# Nanobody against a cyanobacterial 2Fe-2S ferredoxin: what each swap does at the interface

The target is a 2Fe-2S ferredoxin from Cyanobacteriota. Everything below, structures and changes in binding alike, is computed; none of it has been measured. Residues are numbered sequentially along each chain.

Target: MPEIEGDRTNSDPQPPCILVCQYQSCLRNGAAEVLEAFEAAAVPGITVQASGCQGQCSIGPTVRITPEEIWYCRVKPTDVQLIVEQHLQGGKPVDALLNPRIHVRFYY

Starting nanobody: EVQLVESGGGLVQPGGSLRLSCAASGRTSSIYTMAWFRQAPGQEREFVAGIILKGGTTLYADSVRGRFTNSRDNSKNTLYLQMNSLRAEDTAVYYCAAAPFGFQNLLRNSRYMDYWGQGTLVTVSS

This is the structural model for those sequences.
Amino acid sequence: MPEIEGDRTNSDPQPPCILVCQYQSCLRNGAAEVLEAFEAAAVPGITVQASGCQGQCSIGPTVRITPEEIWYCRVKPTDVQLIVEQHLQGGKPVDALLNPRIHVRFYY
Amino acid sequence: EVQLVESGGGLVQPGGSLRLSCAASGRTSSIYTMAWFRQAPGQEREFVAGIILKGGTTLYADSVRGRFTNSRDNSKNTLYLQMNSLRAEDTAVYYCAAAPFGFQNLLRNSRYMDYWGQGTLVTVSS
């Protein structure tokens, strides 16, 4: 990676991040409320960010957890508490919300 | 703030057993993962065992699986590491660590741990 201006922490581990897509089709399906719900959960040690299109908007709202790289699709605000409790705190991704094109291995 | 205090280290012969304890105090409601790491002289710190407190899922390094067991006492906020069939290569300073998240694939990396104890020495020698 080319060096980024002024950033001297490129070798540090990346903090965990919840990326909530705010592209138009995700917004139409409630992504703003999903983002707000994650922000209100205030999970320690995990940042929450809006993102642009990540290529999965046709089955949005898309939520991506980095650096773990778990991709959720069709996320509703009512799903956020389950994601927080089961996955972010309990370590087990929510299978029913996994993007099936990205996480295809589980059914074999 | 969270404070972690290890105890139970000592000298033991190969094949012996020790039980390490890690007592957590302070704002322990913000902790979702606790883990043991170890460091031998001249070696990098390595993951030994971890537990995701919600649900009790345990993880082990391959080198200790079957010999070491995590357990905890919820009423005392204490994590235990039962170490059986000890070998000379288990000699190290053992550290307790904790994180405010439950991501299994991240807790093996010491850089994601927010809180650390000061360590307890385990020596395995004949």
């Amino acid at each position: 990676m080319p060096e980024i201006e002024g950033d001297r922490t490129n070798s540090d581990p990346q903090p965990p991040c919840i990326l909530v897509c705010q592209y138009q089709s995700c917004l139409r399906n409630g992504a703003a409320e999903v983002l707000e719900a994650f922000e209100a959960a205030a999970v320690p040690g995990i940042t929450v960010q809006a993102s642009g299109c990540q290529g999965q908007c046709s089955i949005g709202p898309t939520v991506r957890i980095t650096p773990e790289e778990i991709w959720y699709c069709r996320v509703k605000p009512t799903d956020v508490q389950l994601i927080v409790e089961q996955h972010l705190q309990g370590g087990k991704p929510v299978d029913a919300l996994l993007n099936p094109r990205i996480h295809v291995r589980f059914y074999y | 703030e969270v404070q972690l205090v290890e105890s139970g280290g000592g000298l033991v012969q190969p094949g012996g057993s020790l039980r390490l304890s890690c007592a957590a105090s302070g704002r322990t409601s913000s902790i979702y993962t606790m883990a043991w790491f170890r460091q031998a002289p001249g070696q990098e710190r390595e993951f030994v065992a971890g537990i995701i407190l919600k649900g009790g899922t345990t993880l082990y390094a391959d080198s200790v699986r079957g010999r070491f067991t995590n357990s905890r006492d919820n009423s005392k906020n204490t994590l235990y590491l039962q170490m059986n069939s000890l070998r000379a290569e288990d000699t190290a300073v053992y550290y307790c660590a904790a994180a405010p998240f439950g991501f299994q694939n991240l807790l093996r990396n010491s850089r994601y741990m927010d809180y650390w104890g000061q360590g307890t020495l385990v020596t395995v020698s004949s």

## 1. Y32->F and G102->Q

This mutant changes two loops of the binder. In the baseline, Y32 in CDR1 hydrogen-bonds to target Q89 and packs against it. G102 in CDR3 has no side chain, and its backbone hydrogen-bonds to the backbone of target L88.

The pair is strongly disfavored by the calculation, so the baseline stays. The model finds no pose it trusts for F32 or Q102, which leaves no new contacts to read. One possible reason is that Q102 brings bulk to a spot where the chain backbone itself meets the target.

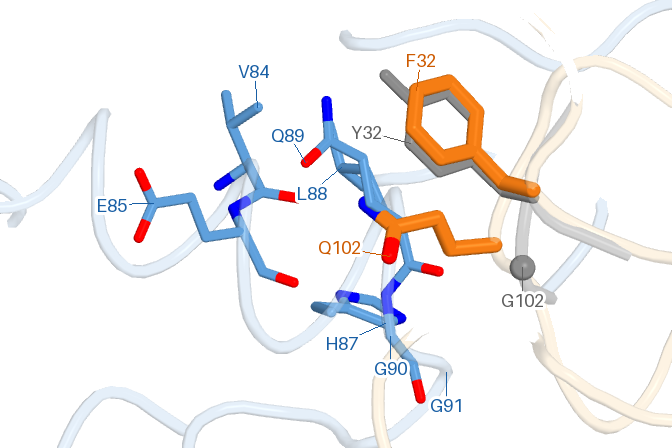
Close-up of Y32->F and G102->Q laid onto the earlier design's pose, with target residues including L88 and Q89; old side chains are gray, new ones orange and the target blue. Here and below, any dashes link polar atoms that lie close in one sampled model; only those that persist from model to model count as bonds in the text.

## 2. P100->G and F101->Y

Both swaps sit early in CDR3. P100 packs against target P44, and F101 lies against target P16 and I46, a nonpolar patch.

This mutant is a much poorer predicted binder than the baseline, which is kept. Neither G100 nor Y101 gets a reliable placement. Glycine gives up proline's side chain and its stiffness, while tyrosine adds a polar group to a ring that faces nonpolar residues. Either could plausibly hurt, and the pair can't be split.

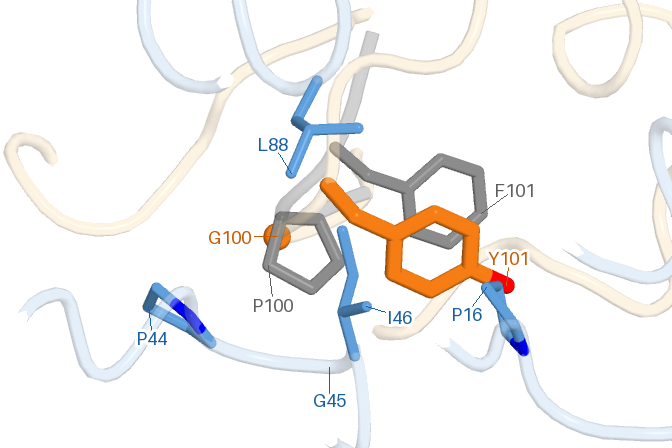
Close-up of P100->G and F101->Y laid onto the earlier design's pose, with target P16, P44 and I46 among the residues drawn.

## 3. F101->D and G102->S

F101 is swapped again, this time together with its neighbor. In the baseline F101 still covers target P16 and I46, and G102 still holds its backbone-to-backbone hydrogen bond with target L88.

The calculation disfavors the mutant by a wide margin, and the baseline is unchanged. Once more no dependable pose comes out. A likely contributor is D101, because a charged side chain is a bad match for a proline and an isoleucine. S102 may add to the damage, but nothing here separates the two.

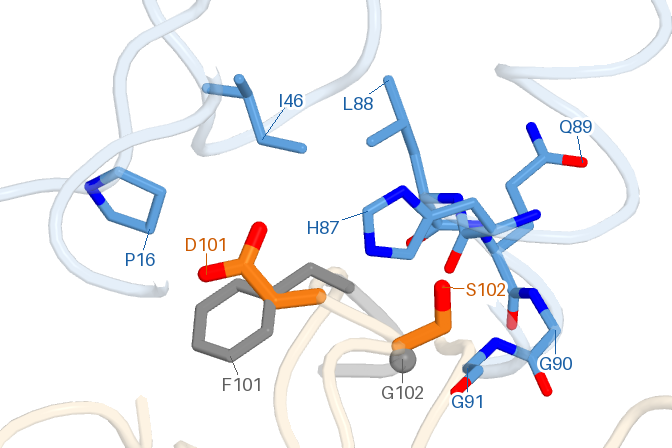
Close-up of F101->D and G102->S laid onto the earlier design's pose, with target P16, I46 and L88 among the residues drawn.

## 4. F103->L

This is a single swap in the middle of CDR3. F103 is the best-connected side chain of the baseline, packing against target P16, I46, I65, H87 and L88.

L103 is favored by the calculation, and it becomes part of the new baseline. It touches the same five target residues as F103 did. Nearby, binder F101 now also reaches target G45, and binder L106 reaches target P16. The inference is that this pocket wants a greasy side chain but not necessarily a ring, and that the smaller leucine lets its neighbors settle closer.

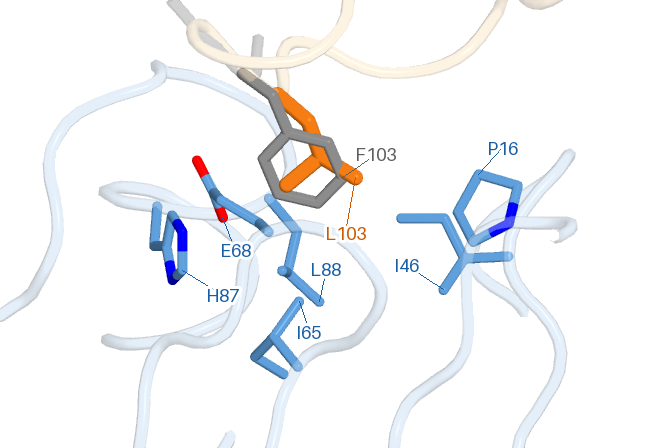
Close-up of F103->L, with target P16, I46, I65, E68, H87 and L88.

## 5. Y32->F and Y112->R

Y32 still hydrogen-bonds to target Q89 and packs on it. Y112, near the end of CDR3, packs against target P13, P16 and P67, and its side chain hydrogen-bonds to the backbone of target Q14.

Predicted binding falls sharply, so the L103 design remains the baseline. F32 and R112 are both left without a credible pose. Arginine is long and polar enough to hydrogen-bond, but it lacks the flat aromatic ring that suits a row of prolines, which may be the problem. With two swaps made together, that stays a suspicion.

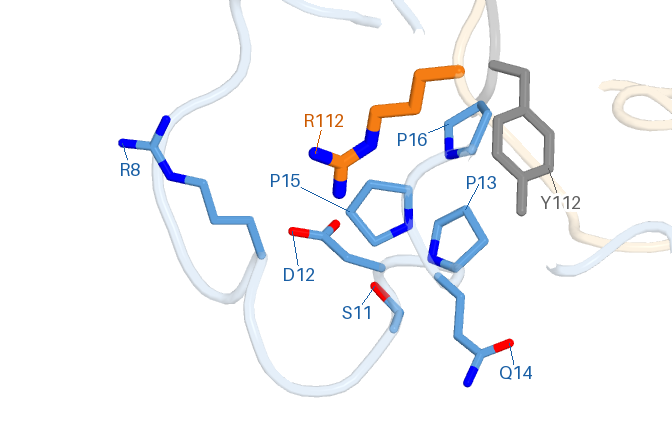
Close-up of Y112->R laid onto the earlier design's pose, with target P13, Q14 and P16 among the residues drawn.

## 6. S110->D

This swap is at a CDR3 position with no steady contact to the target. On the contacts alone, S110 looks like a free position.

It isn't one: D110 makes a far poorer predicted binder, and the baseline holds. The model no longer commits to a pose. The contacts don't explain this, since there were none to lose. The new negative charge may disturb the loop or its surroundings, but that is only a guess.

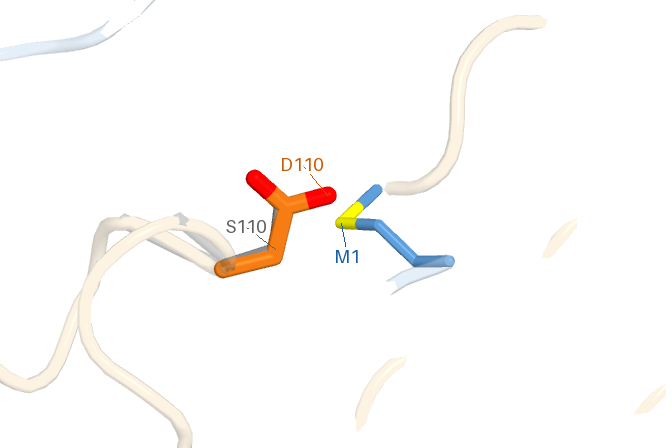
Close-up of S110->D laid onto the earlier design's pose, with target M1.

## 7. Y32->F and D114->E

Y32->F returns with a different partner. Y32 has its hydrogen bond and packing on target Q89, while D114, at the far end of CDR3, has no steady contact with the target.

This mutant is a better predicted binder, and both swaps carry forward. F32 keeps the packing on target Q89 but loses the hydrogen bond, and E114 still touches nothing. Elsewhere, the backbone of binder N105 gains a hydrogen bond to target E68. Neither swap can claim the gain, and the direct contacts don't account for it.

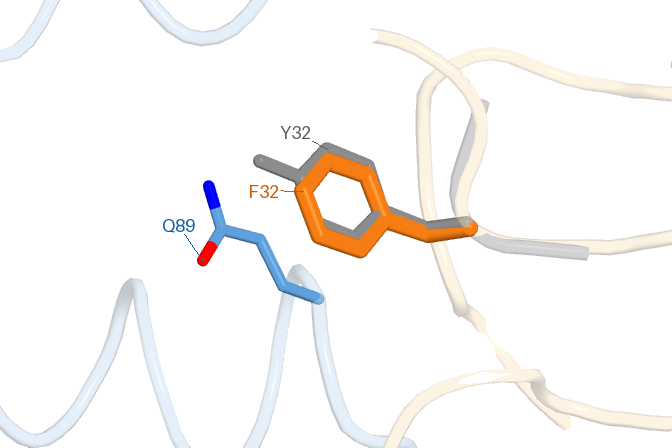
Close-up of Y32->F, with target Q89.

## 8. I52->N

Now a swap in CDR2. I52 packs against target G90, a small residue that offers little surface to grip.

The calculation sees no real difference, so I52 stays in the baseline. N52 still packs on target G90, and its side chain adds hydrogen bonds to the backbone of target Q89 and G90. Meanwhile binder Y112 loses its packing on target Q14. The new polar contacts perhaps only pay back what is lost in nonpolar contact and at Y112.

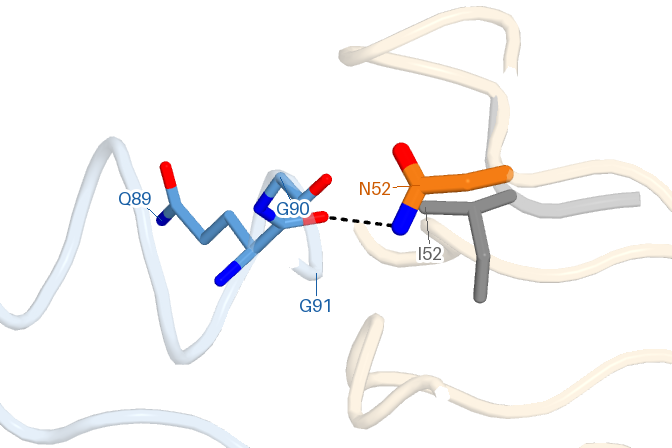
Close-up of I52->N, with target Q89, G90 and G91.

## 9. L103->W

This swap tests size at the position where leucine replaced phenylalanine. L103 now packs against target P16, I46, E68 and L88.

W103 is heavily disfavored by the calculation, and L103 stays. No confident placement emerges for the tryptophan. Since leucine does better than phenylalanine here, the simplest reading is that the pocket has limited room and the largest side chain overfills it.

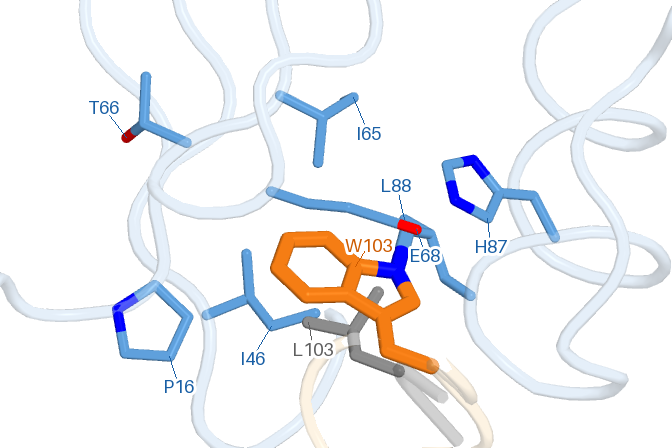
Close-up of L103->W, with target P16, I46, E68 and L88 among the residues drawn.

## 10. G102->L and L103->Q

Two neighbors change at once. The backbone of G102 hydrogen-bonds to the backbone of target L88 and G91, and L103 fills the nonpolar pocket around target P16, I46 and L88, also touching E68.

The result is a far worse predicted binder, and the baseline stands. Neither new residue can be placed with any confidence. Q103 puts a polar group where the target is mostly nonpolar, and L102 adds bulk at the glycine. Both are reasonable suspects, and their effects can't be told apart.

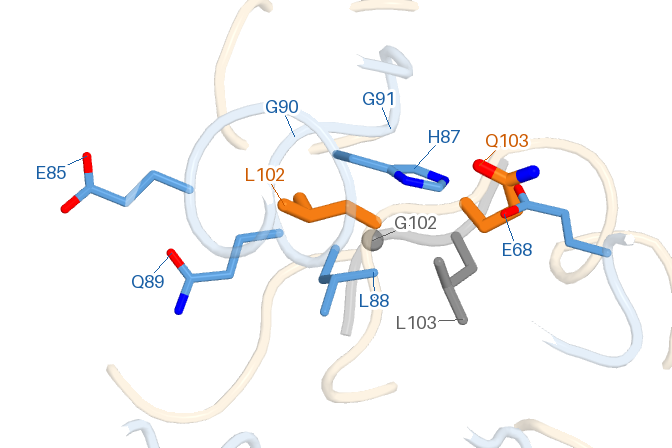
Close-up of G102->L and L103->Q laid onto the earlier design's pose, with target E68, L88 and G91 among the residues drawn.

## 11. F101->W and R111->I

F101 packs against target P16, G45 and I46. R111, late in CDR3, forms a salt bridge with target D12, hydrogen-bonds to the backbone of target S11 and packs on target P13.

Predicted binding comes out level, and the baseline isn't replaced. W101 keeps target P16 and I46 but not G45. I111 keeps only P13, so the salt bridge is gone. Binder N105 gains a hydrogen bond to target E68, while Y112 swaps its contacts with target Q14 for packing on P67. Losing a salt bridge at no net cost suggests that it contributes little, or that something else here compensates.

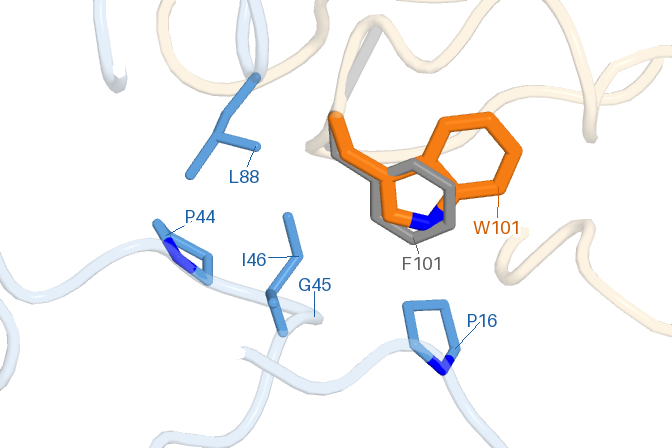
Close-up of F101->W, with target P16, P44, G45, I46 and L88.

## 12. F32->Y

This swap puts the original tyrosine back in CDR1. F32 packs on target Q89 and has no hydrogen bond to it.

The two versions are a near tie in the calculation, so F32 is retained. Y32 recovers the hydrogen bond to target Q89 and keeps the packing. The bond seems to add almost nothing in this background, which suggests that the aromatic ring is the part that matters.

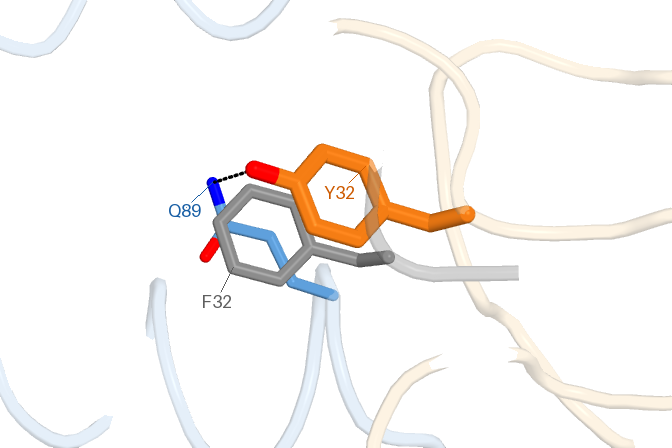
Close-up of F32->Y, with target Q89.

## 13. P100->G and G102->I

P100 packs on target P44, and the backbone of G102 bonds to that of target L88 and G91.

The mutant is disfavored by the calculation, again by a large margin, and the baseline is kept. G100 and I102 are both without a usable pose. Isoleucine is bulky right next to the backbone, a poor fit for a position held by backbone bonds, though the loss of P100 could matter as well.

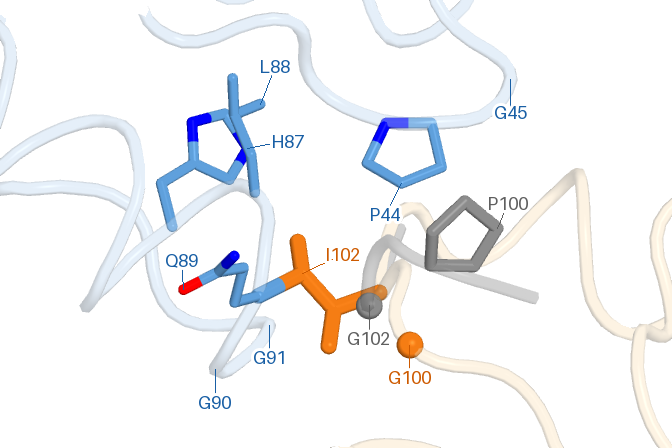
Close-up of P100->G and G102->I, with target P44, L88 and G91 among the residues drawn.

## 14. G102->W and Y112->W

G102 has the same backbone bonds to target L88 and G91. Y112 packs against target P13, Q14 and P16, and its side chain hydrogen-bonds to the backbone of Q14.

Predicted binding collapses, and nothing carries forward. No pose is reliable enough to interpret. W102 places the largest side chain where the baseline has none, which probably hurts. Whether W112 would be acceptable alone remains open.

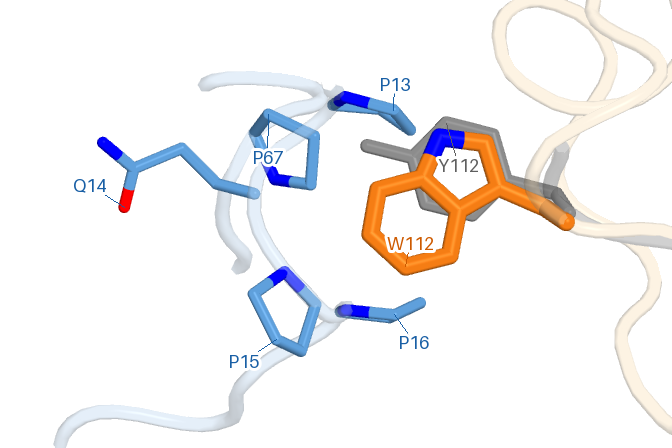
Close-up of Y112->W laid onto the earlier design's pose, with target P13, Q14, P15, P16 and P67.

## 15. Y112->N

Here Y112 changes alone, so its contacts with target P13, Q14 and P16 are tested directly.

N112 is a much poorer predicted binder, and Y112 stays. The asparagine makes only marginal contact with target Q14. Further along the loop, binder F101 loses target G45, and the backbone of N105 loses its bond to target E68. Asparagine is polar but small and has no ring, so it can't cover the prolines as tyrosine does.

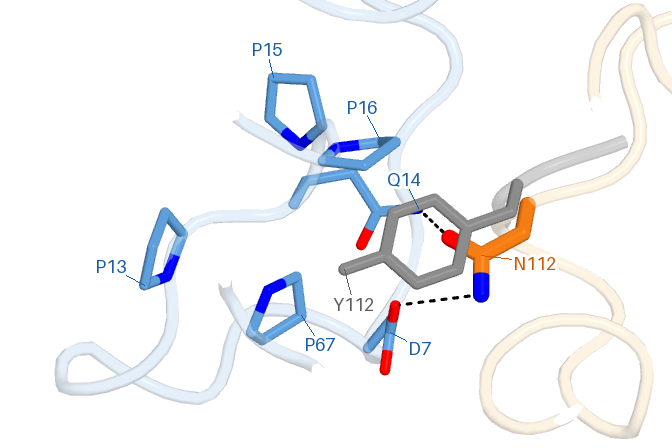
Close-up of Y112->N, with target P13, Q14, P16 and P67 among the residues drawn.

## 16. F32->P and F101->H

Two aromatic residues are replaced together: F32, which packs on target Q89, and F101, which packs on target P16, G45 and I46.

The calculation rates this pair far below the baseline, which doesn't change. P32 has only slight contact with target Q89, H101 keeps just I46, and the backbone bond from N105 to target E68 disappears. Less aromatic surface at 32 and a more polar ring at 101 both fit the loss, in unknown shares.

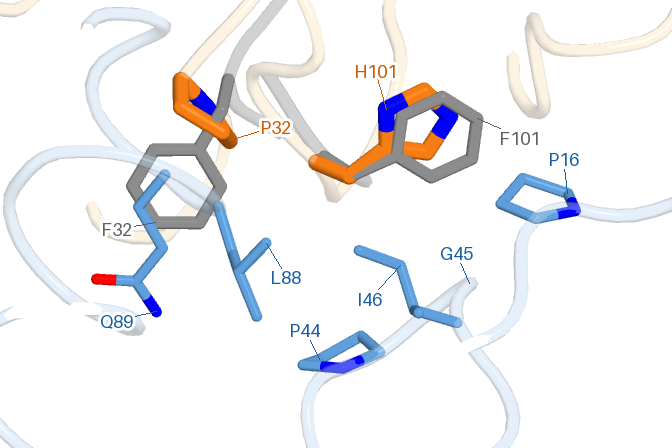
Close-up of F32->P and F101->H, with target P16, G45, I46 and Q89 among the residues drawn.

## 17. N105->S

N105 in CDR3 packs on target E68 and hydrogen-bonds to it through its backbone.

S105 is favored by the calculation and joins the baseline. It still packs on target E68 and still has a hydrogen bond to it. A small side chain with a hydroxyl suits an acidic partner, and serine's compactness may let it sit there more easily than asparagine.

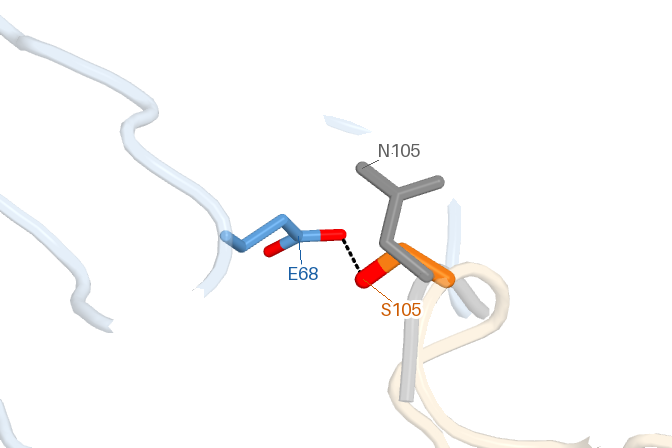
Close-up of N105->S, with target E68.

## 18. Q104->I

Q104 packs on target G91, close to the backbone bonds made by G102.

This one is a wash: predicted binding barely moves, and Q104 stays. I104 packs on the same glycine. With no side chain on the target residue to respond to polarity, it makes sense that a polar and a nonpolar residue perform alike.

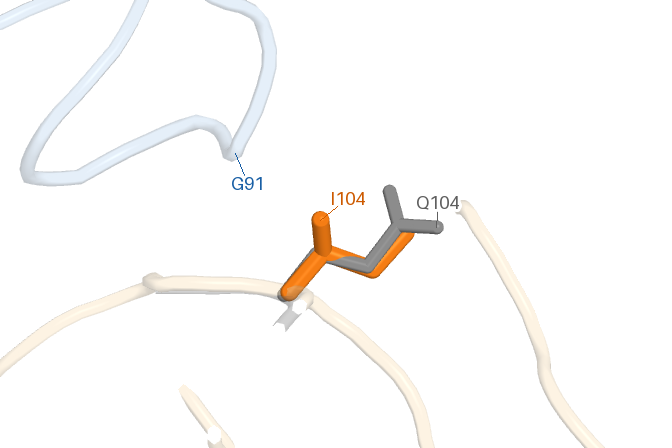
Close-up of Q104->I, with target G91.

## 19. P100->Q and F101->W

P100 packs on target P44, and F101 covers target P16, G45 and I46.

Together the swaps make a better predicted binder, and both enter the baseline. Q100 still packs on target P44, and W101 stays on P16 and I46. Binder L103 gains packing on target E68, while Y112 loses its contacts with Q14. W101 brought no net gain alongside R111->I, so P100->Q may matter here, but it is never tried alone.

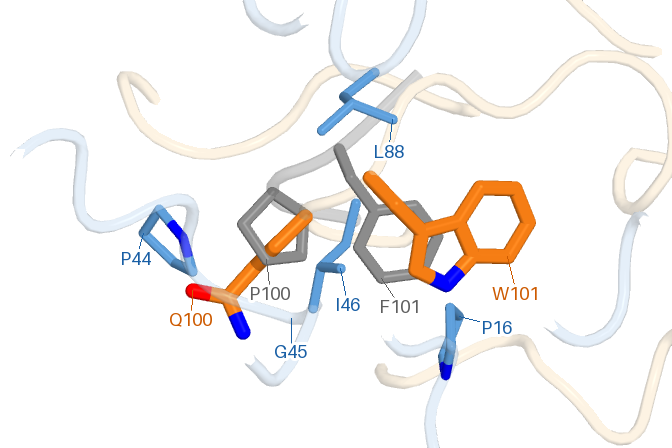
Close-up of P100->Q and F101->W, with target P16, P44, G45, I46 and L88.

## The final design

The last baseline is the best design overall, and a far better predicted binder than the start. It carries Y32->F, P100->Q, F101->W, F103->L, N105->S and D114->E.

Final nanobody: EVQLVESGGGLVQPGGSLRLSCAASGRTSSIFTMAWFRQAPGQEREFVAGIILKGGTTLYADSVRGRFTNSRDNSKNTLYLQMNSLRAEDTAVYYCAAAQWGLQSLLRNSRYMEYWGQGTLVTVSS

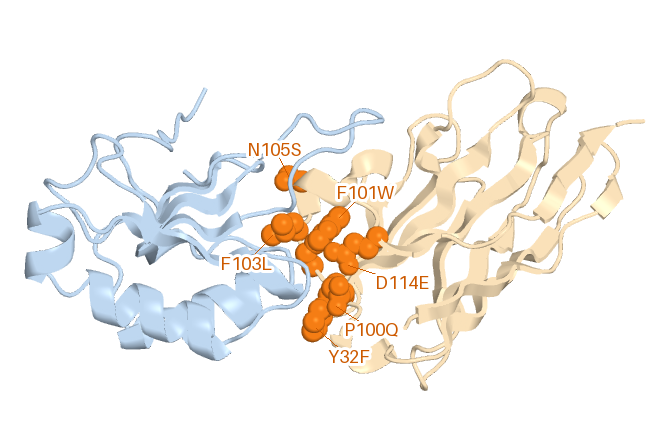
The whole final complex, with the target pale blue, the binder pale orange and the side chains that differ from the start shown as orange spheres.

## What this target wants from a binder

The predictions favor a CDR3 that covers the target's nonpolar patch around P16, I46 and L88. Position 103 is the clearest case: leucine beats phenylalanine and tryptophan fails, so a mid-sized nonpolar side chain looks best. At 101, a large aromatic residue works, with tryptophan at least holding its own. Aspartate, histidine and tyrosine appear only in failed pairs, so the case against them is weaker.

Keep glycine at 102. Every replacement fails, always beside another swap, but the pattern fits a tight spot held by backbone bonds. Keep tyrosine at 112 to cover target P13, P16 and P67; asparagine fails there alone, and arginine and tryptophan fail in company. Its bond to target Q14 looks expendable, since the final design lacks it.

At 105, a small hydroxyl side chain suits target E68. At 32, an aromatic ring on target Q89 is enough, with or without the hydroxyl. Position 100 accepts glutamine against target P44, while glycine appears only in failures. Positions 52 and 104 tolerate both polar and nonpolar residues. K54 touches target E85, Q89 and G90 in the final design but is never varied, so its importance is untested.

Finally, avoid a negative charge at 110. That position touches nothing, yet aspartate there ruins the prediction: a residue without contacts isn't automatically free to change.